# Changing an antibody interface with 4,5-dioxygenase

The target is 4,5-dioxygenase from Pseudomonadota, possibly a single domain of it: MTTPQRPVNSHTAYHAHIYFDEQSKALARRLCDASASEFGLKVGRFHEKLVGPHPCWSCQVTLGTRDFDRYIAWLEKNRQQLTVFIHPLTDDDVRDHTEFAYWLGDEIALNLDIFKAT

The starting antibody Fv, with each chain numbered sequentially, is: VH: EVQLVQSGAEVKKPGASVKVSCKASGYTNTVLEWHWVRQAPGQGLEWIGYILPFADYATYRRKFQGRVTMTADTSTSTVYMELSSLRSEDTAVYYCAREGDDRDMDEVFDYWGQGTLVTVSS VL: DVQVTQSPSSLSASVGDRVTITCRSSQSYYLYYSDNDLSWYLHKPGKAPQLLIYEEDIRASGVPDRFSGSGSGTDFTLTISSLQPEDFATYYCQQLSGTTYTFGQGTKVEIK

All structures and outcomes here are computed predictions, and none comes from an experiment.

## The light chain at target R45

Round 1 changes light-chain D to W at position 37, and predicted affinity decreases. The aspartate, in CDR-L1, forms a salt bridge with target R45. Tryptophan still lies against that arginine but cannot pair with its charge. Heavy-chain F54 gains a contact with target L41, while heavy-chain D106 loses its backbone hydrogen bond to target R45. An acid seems to suit this spot better than a large ring. The starting design remains the parent sequence, the best so far, on which each new change is made.

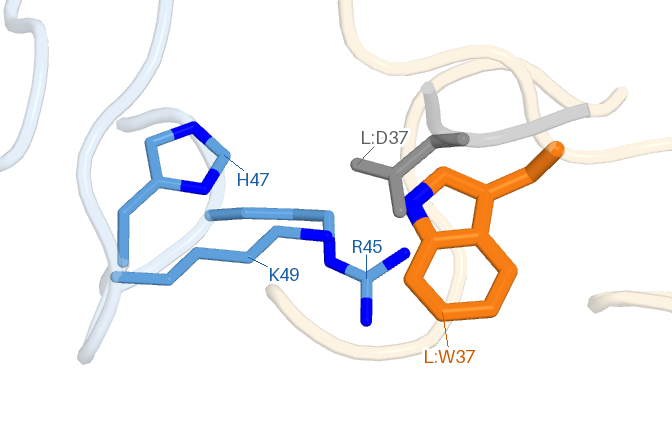
Light-chain D to W at position 37, with the old side chain in gray, the new one in orange and target R45, H47 and K49 in blue. Here and below, any dashes link polar atoms that lie close in one sampled model; the text follows the consensus of the predictions, so the two can differ.

## The heavy-chain loops

In round 2, heavy-chain Y to S at position 57 is predicted to weaken binding greatly. This CDR-H2 tyrosine rests against target A13 and L89, both nonpolar. With serine, the antibody cannot be placed reliably on the target, so there are no new contacts to inspect. A small polar side chain probably fails to cover the surface that the ring covers. The tyrosine stays.

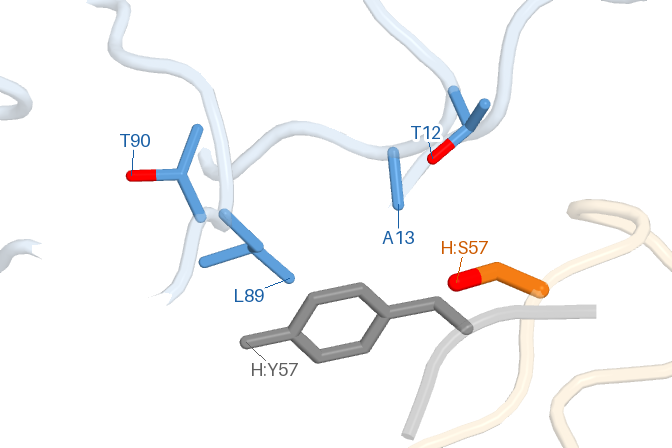
Heavy-chain Y to S at position 57, beside target T12, A13, L89 and T90.

Round 3 tries heavy-chain V to K at position 31, and predicted affinity increases. The CDR-H1 valine only grazes target G40 and K42, whereas lysine packs against target L41. Lysine carries its charge at the end of a hydrocarbon stem, which may supply reach that valine lacks. A salt bridge also appears between light-chain E55 and target K49, so the benefit need not be wholly local. The change enters the parent sequence.

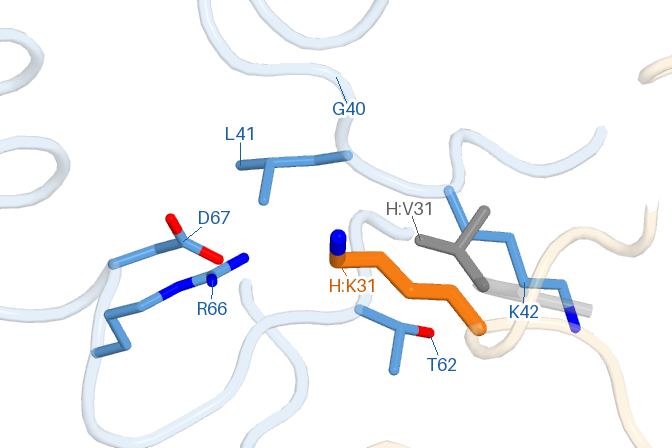
Heavy-chain V to K at position 31, among target G40, L41, K42, T62, R66 and D67.

Round 4 combines heavy-chain E to Y at position 33, heavy-chain R to D at position 103 and light-chain Y to I at position 29. Predicted affinity decreases sharply. In the parent sequence, heavy-chain R103 in CDR-H3 forms a salt bridge with target D33 and leans on target V43. Heavy-chain E33 just brushes target K42, and light-chain Y29 has no consistent partner.

The variant yields no trustworthy binding arrangement. An aspartate facing target D33 could turn attraction into repulsion, but this round cannot separate that effect from the other two changes. All three are discarded.

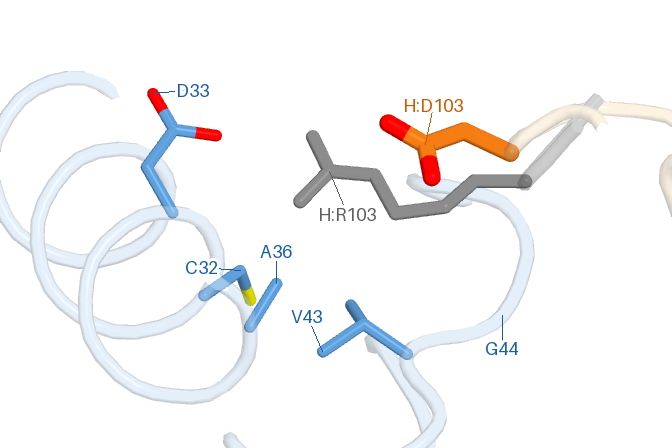
Heavy-chain R to D at position 103, overlaid on the parent sequence's pose, with target C32, D33, A36, V43 and G44.

Heavy-chain L to Q at position 32, in round 5, is predicted to weaken binding. Leucine lies against target K42, while glutamine finds no lasting contact. Salt bridges from heavy-chain D106 to target K42 and from light-chain E55 to target K49 disappear. Light-chain Y33 also leaves target N111, although light-chain D37 gains packing against target R45. The nonpolar leucine may help hold target K42 where its acidic partners can reach it, and it is retained.

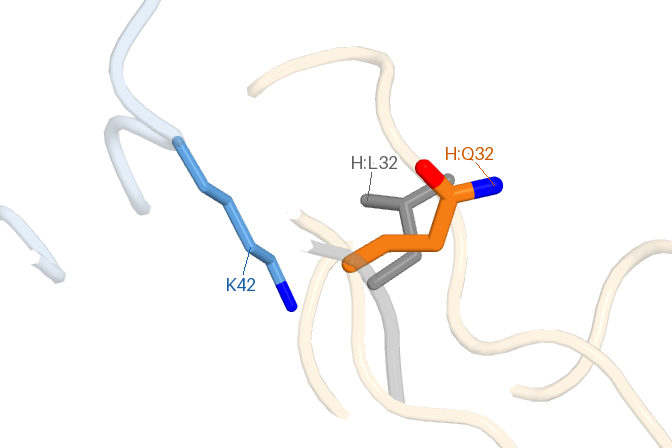
Heavy-chain L to Q at position 32, next to target K42.

Round 6 changes heavy-chain K to L at position 31. Predicted affinity decreases. Leucine packs against target L41 as lysine does, so that contact alone cannot explain the preference. The losses lie elsewhere, in the salt bridges of heavy-chain D106, heavy-chain E107 and light-chain E55 with target K42, R45 and K49, respectively. Since lysine outperforms both valine and leucine, its length or charge may help settle the wider interface. The parent sequence keeps it.

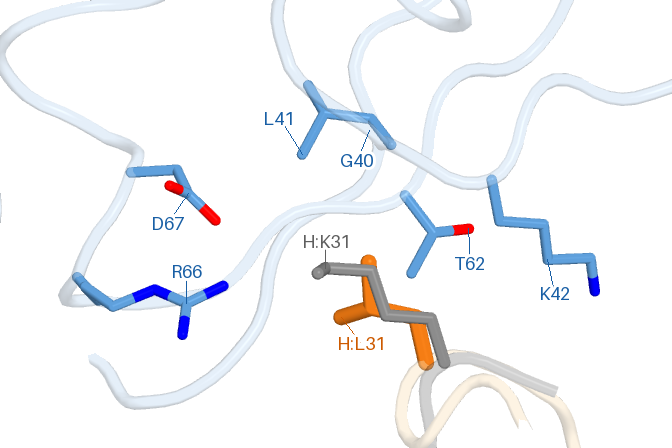
Heavy-chain K to L at position 31, among target G40, L41, K42, T62, R66 and D67.

## CDR-H3 and the edge of CDR-L1

Round 7 brings together heavy-chain R to Y at position 103, heavy-chain D to E at position 106 and light-chain Y to I at position 29. The set is predicted to weaken binding substantially. Heavy-chain Y103 lies against target G44 and R45, giving up the arginine's contacts with target D33 and V43. Heavy-chain E106 keeps the contacts with target G44 and R45 and adds a hydrogen bond to the latter's backbone, but loses the salt bridge to target K42. Light-chain position 29 remains unengaged.

The antibody also shifts, breaking contacts with target A13, K49 and N111. Lost charge pairing is a plausible cause, though no single change can be blamed. None is kept.

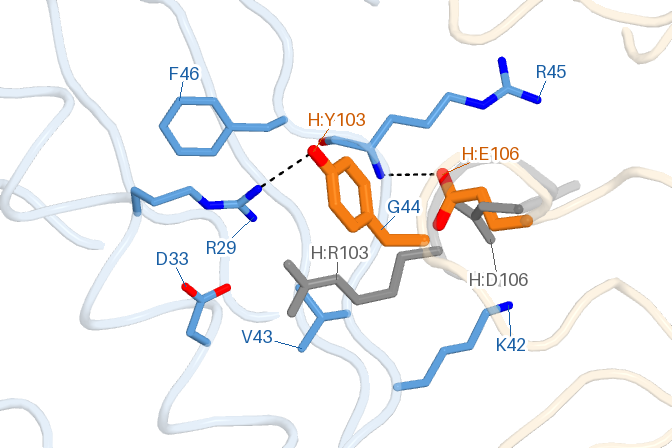
Heavy-chain R to Y at position 103 and D to E at position 106, with target residues including D33, K42, V43, G44 and R45.

With light-chain Y to F at position 29 in round 8, predicted affinity is essentially unchanged. Neither ring holds a steady contact with the target, so the hydroxyl appears dispensable. Heavy-chain L32, heavy-chain E107 and light-chain Y33 lose contacts with target K42, R45 and N111, respectively, which shows that a modelled contact can vanish without an evident cost. The parent sequence stands.

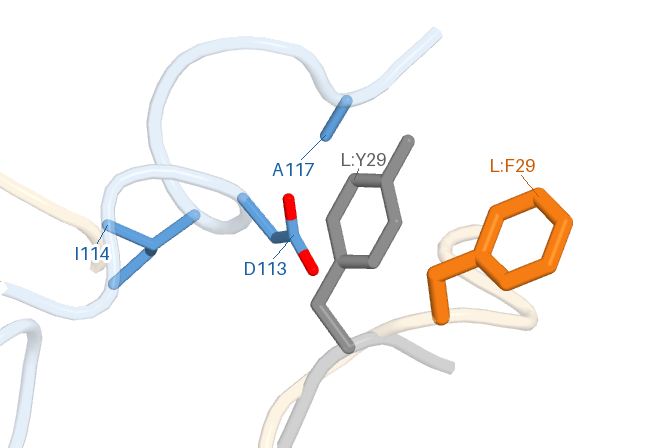
Light-chain Y to F at position 29, with target D113, I114 and A117.

## The heavy chain around target K42 and T62

Round 9 changes heavy-chain E to W at position 33, and predicted affinity decreases steeply. Glutamate makes only glancing contact with target K42, yet with tryptophan no dependable pose emerges. The ring may crowd the site, or the negative charge may matter near the lysine. Either reading also fits the tyrosine tried in round 4. The glutamate stays.

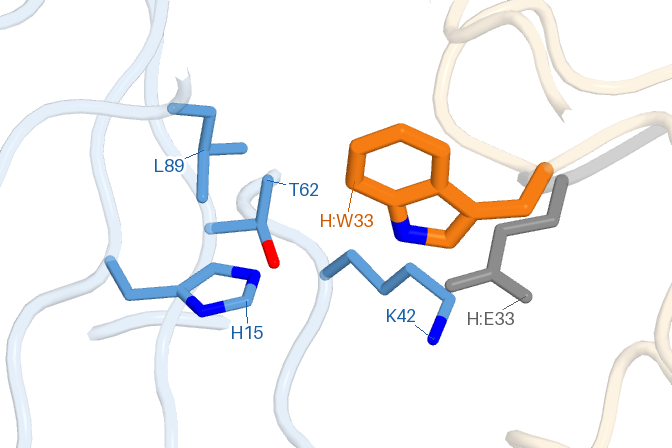
Heavy-chain E to W at position 33, with target H15, K42, T62 and L89.

In round 10, heavy-chain L to V at position 52 is predicted to weaken binding severely. The leucine only skims target T62 and L89, but the valine variant cannot be positioned with confidence. Such light contacts do not explain so large an effect. Valine is shorter and branches closer to the backbone, so it might alter the shape of CDR-H2. The change is dropped.

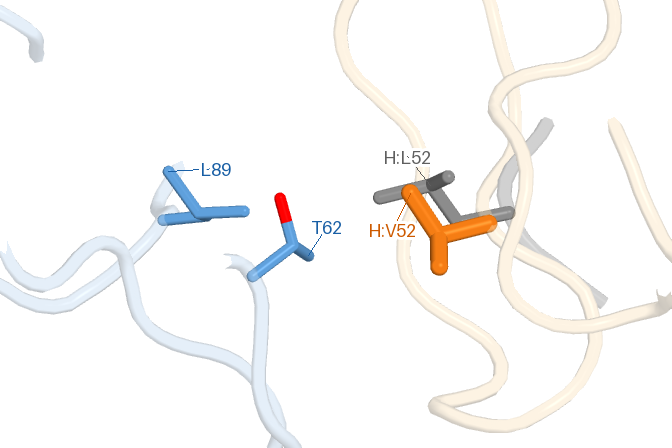
Heavy-chain L to V at position 52, beside target T62 and L89.

Round 11 tests heavy-chain E to N at position 99. Predicted affinity decreases by a wide margin. The CDR-H3 glutamate forms a salt bridge with target K42, which the shorter, neutral asparagine scarcely reaches. Heavy-chain D106 also loses its backbone hydrogen bond to target R45, and light-chain contacts with target K49 and N111 fall away. This suggests that the charge pair anchors more than its immediate surroundings. The glutamate is retained.

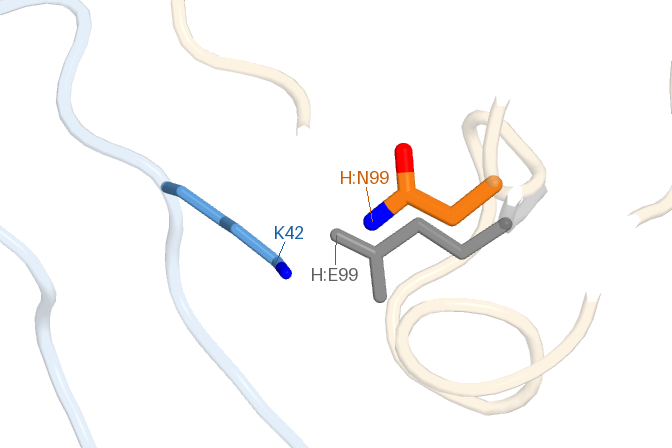
Heavy-chain E to N at position 99, next to target K42.

## CDR-L3 and CDR-L1

Light-chain G to F at position 98, in round 12, is predicted to strengthen binding. Glycine has no side chain and makes no stable target contact here. Phenylalanine extends from CDR-L3 to pack among target P53, D93, H97, I114 and F115, and covering this largely nonpolar patch is the likely benefit.

Light-chain S34 and D35 also gain hydrogen bonds to the backbone of target G52 and L50, respectively, and heavy-chain F54 takes over from heavy-chain A55 against target A13. This variant becomes the parent sequence.

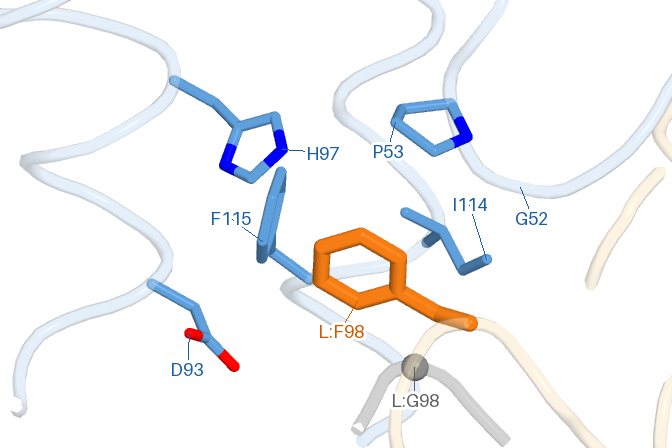
Light-chain G to F at position 98, among target G52, P53, D93, H97, I114 and F115.

Round 13 makes three light-chain changes: S to A at position 34, D to Y at position 35 and T to K at position 99. Predicted affinity increases. Alanine packs against target I114, replacing the serine's contact with target V51 and hydrogen bond to target G52. Tyrosine only brushes target K49, L50 and V51, where aspartate has packing and a backbone hydrogen bond. Lysine turns the threonine's hydrogen bond with target D93 into a salt bridge.

Elsewhere, heavy-chain K31 gains contact with target L63, and heavy-chain E107 loses its salt bridge to target R45. The new charge pair and nonpolar packing could both contribute, but the credit belongs to the set. All three changes are carried forward.

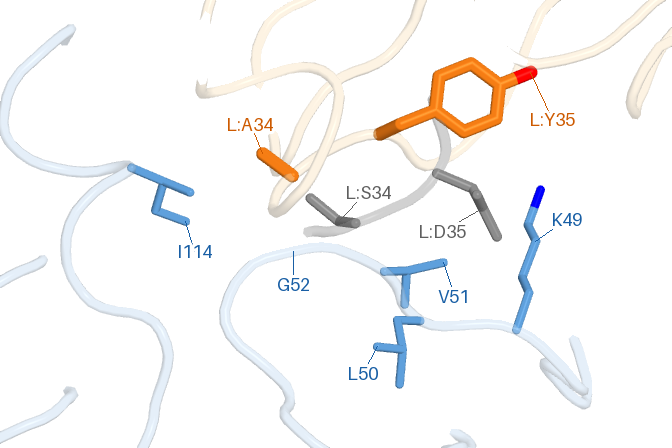
Light-chain S to A at position 34 and D to Y at position 35, with target K49, L50, V51, G52 and I114.

In round 14, light-chain Y to D at position 29 leaves predicted affinity about level. Neither residue engages the target consistently. Light-chain Y35 gains packing against target K49, while light-chain N36 loses a backbone hydrogen bond to that lysine and light-chain E55 loses its salt bridge to target R45. Tolerance of both a ring and an acid suggests a peripheral position. The change is not adopted.

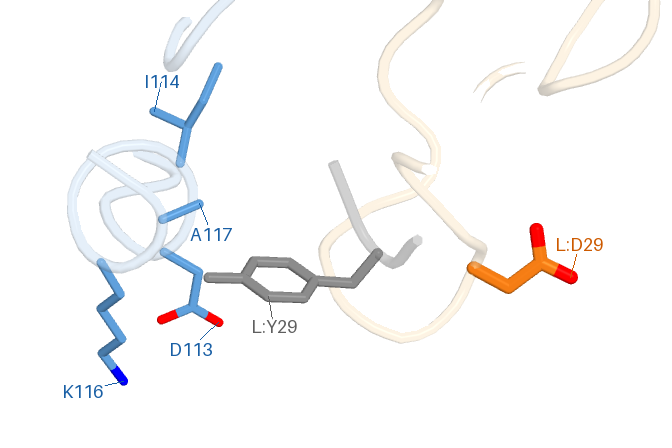
Light-chain Y to D at position 29, with target D113, I114, K116 and A117.

Round 15 changes light-chain Y to S at position 30, with little effect on predicted binding. Tyrosine only grazes target D113, and serine has no regular partner, so there is probably little to lose. Compare heavy-chain position 57, where the same substitution removes a packed ring at a large predicted cost. The parent sequence is unaltered.

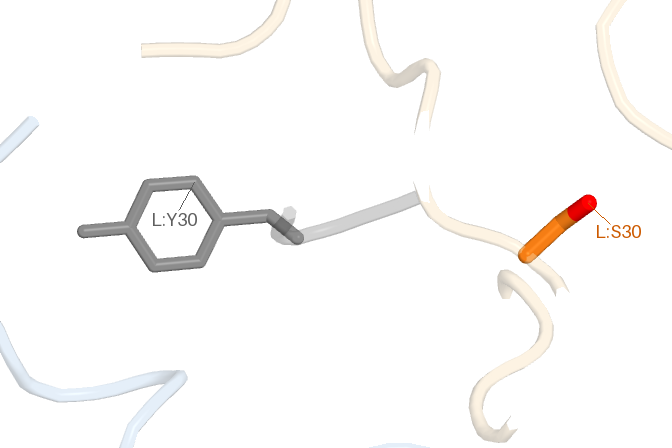
Light-chain Y to S at position 30, with the earlier binder overlaid on the new pose and no target residue near enough to draw.

## CDR-H2 and other contact loops

Round 16 combines heavy-chain L to H at position 52, heavy-chain D to S at position 104 and light-chain E to D at position 56. Together they are predicted to weaken binding greatly. Histidine packs against target T62, whereas leucine just skims target L89. Heavy-chain position 104 stays in marginal contact with target R45. In CDR-L2, the shorter aspartate loses the glutamate's salt bridge to target K49, despite having the same charge.

The pose moves, gaining heavy-chain contacts with target C32, G40 and K42, but heavy-chain K31 leaves target K42 and L63, and heavy-chain F54 leaves target A13. Round 10 makes position 52 a suspect, although the shortened acid may also matter. The set is discarded.

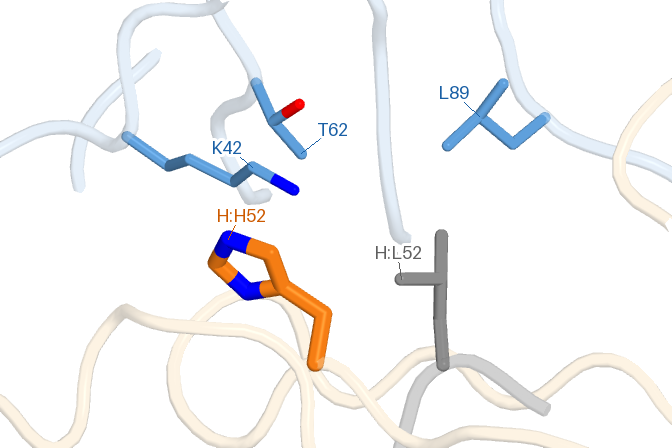
Heavy-chain L to H at position 52, with target K42, T62 and L89.

Round 17 tries heavy-chain F to M at position 54, and predicted affinity decreases. Phenylalanine spans target A13, T62, L63 and G64, of which methionine retains only L63. Heavy-chain K31 also trades packing on target L63 for a hydrogen bond to the backbone of target G40. Both side chains at position 54 are hydrophobic, so the ring's broad, flat shape is probably what suits this surface. Phenylalanine stays.

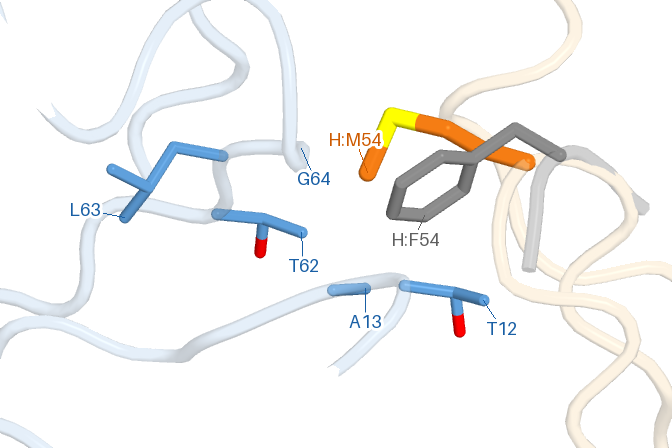
Heavy-chain F to M at position 54, beside target T12, A13, T62, L63 and G64.

## The whole interface

The best design is the parent sequence from round 13, predicted to bind far more strongly than the start. It carries heavy-chain K31 and light-chain A34, Y35, F98 and K99: VH: EVQLVQSGAEVKKPGASVKVSCKASGYTNTKLEWHWVRQAPGQGLEWIGYILPFADYATYRRKFQGRVTMTADTSTSTVYMELSSLRSEDTAVYYCAREGDDRDMDEVFDYWGQGTLVTVSS VL: DVQVTQSPSSLSASVGDRVTITCRSSQSYYLYYAYNDLSWYLHKPGKAPQLLIYEEDIRASGVPDRFSGSGSGTDFTLTISSLQPEDFATYYCQQLSFKTYTFGQGTKVEIK

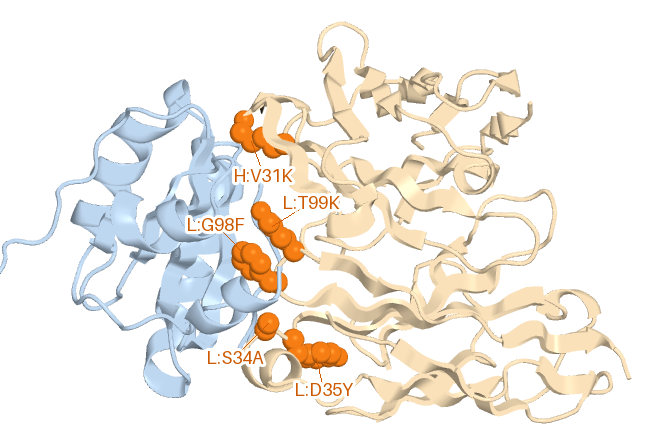
The whole final complex, with the target in pale blue, the binder in pale orange and side chains that differ from the start as orange spheres.

The predictions favor acids facing the target's basic stretch: heavy-chain E99 and D106 at target K42, light-chain D37 and E55 at target R45, and light-chain E56 at target K49. Single changes support heavy-chain E99 and light-chain D37 most directly. Positive side chains appear to suit heavy-chain position 103 and light-chain position 99, opposite target D33 and D93, though both are tested only in combinations.

The predictions also favor aromatic rings on three patches: heavy-chain F54 on target A13 and T62 through G64, heavy-chain Y57 on target L89 and T90, and light-chain F98 around target P53, I114 and F115. In the heavy chain, lysine is preferred at position 31 and leucine at position 32.

Changes to avoid, on this computed evidence, include removing paired charges, replacing packed rings, putting a bulky aromatic at heavy-chain position 33 and disturbing heavy-chain L52, however slight its contacts look. Light-chain positions 29 and 30 offer the most room for variation.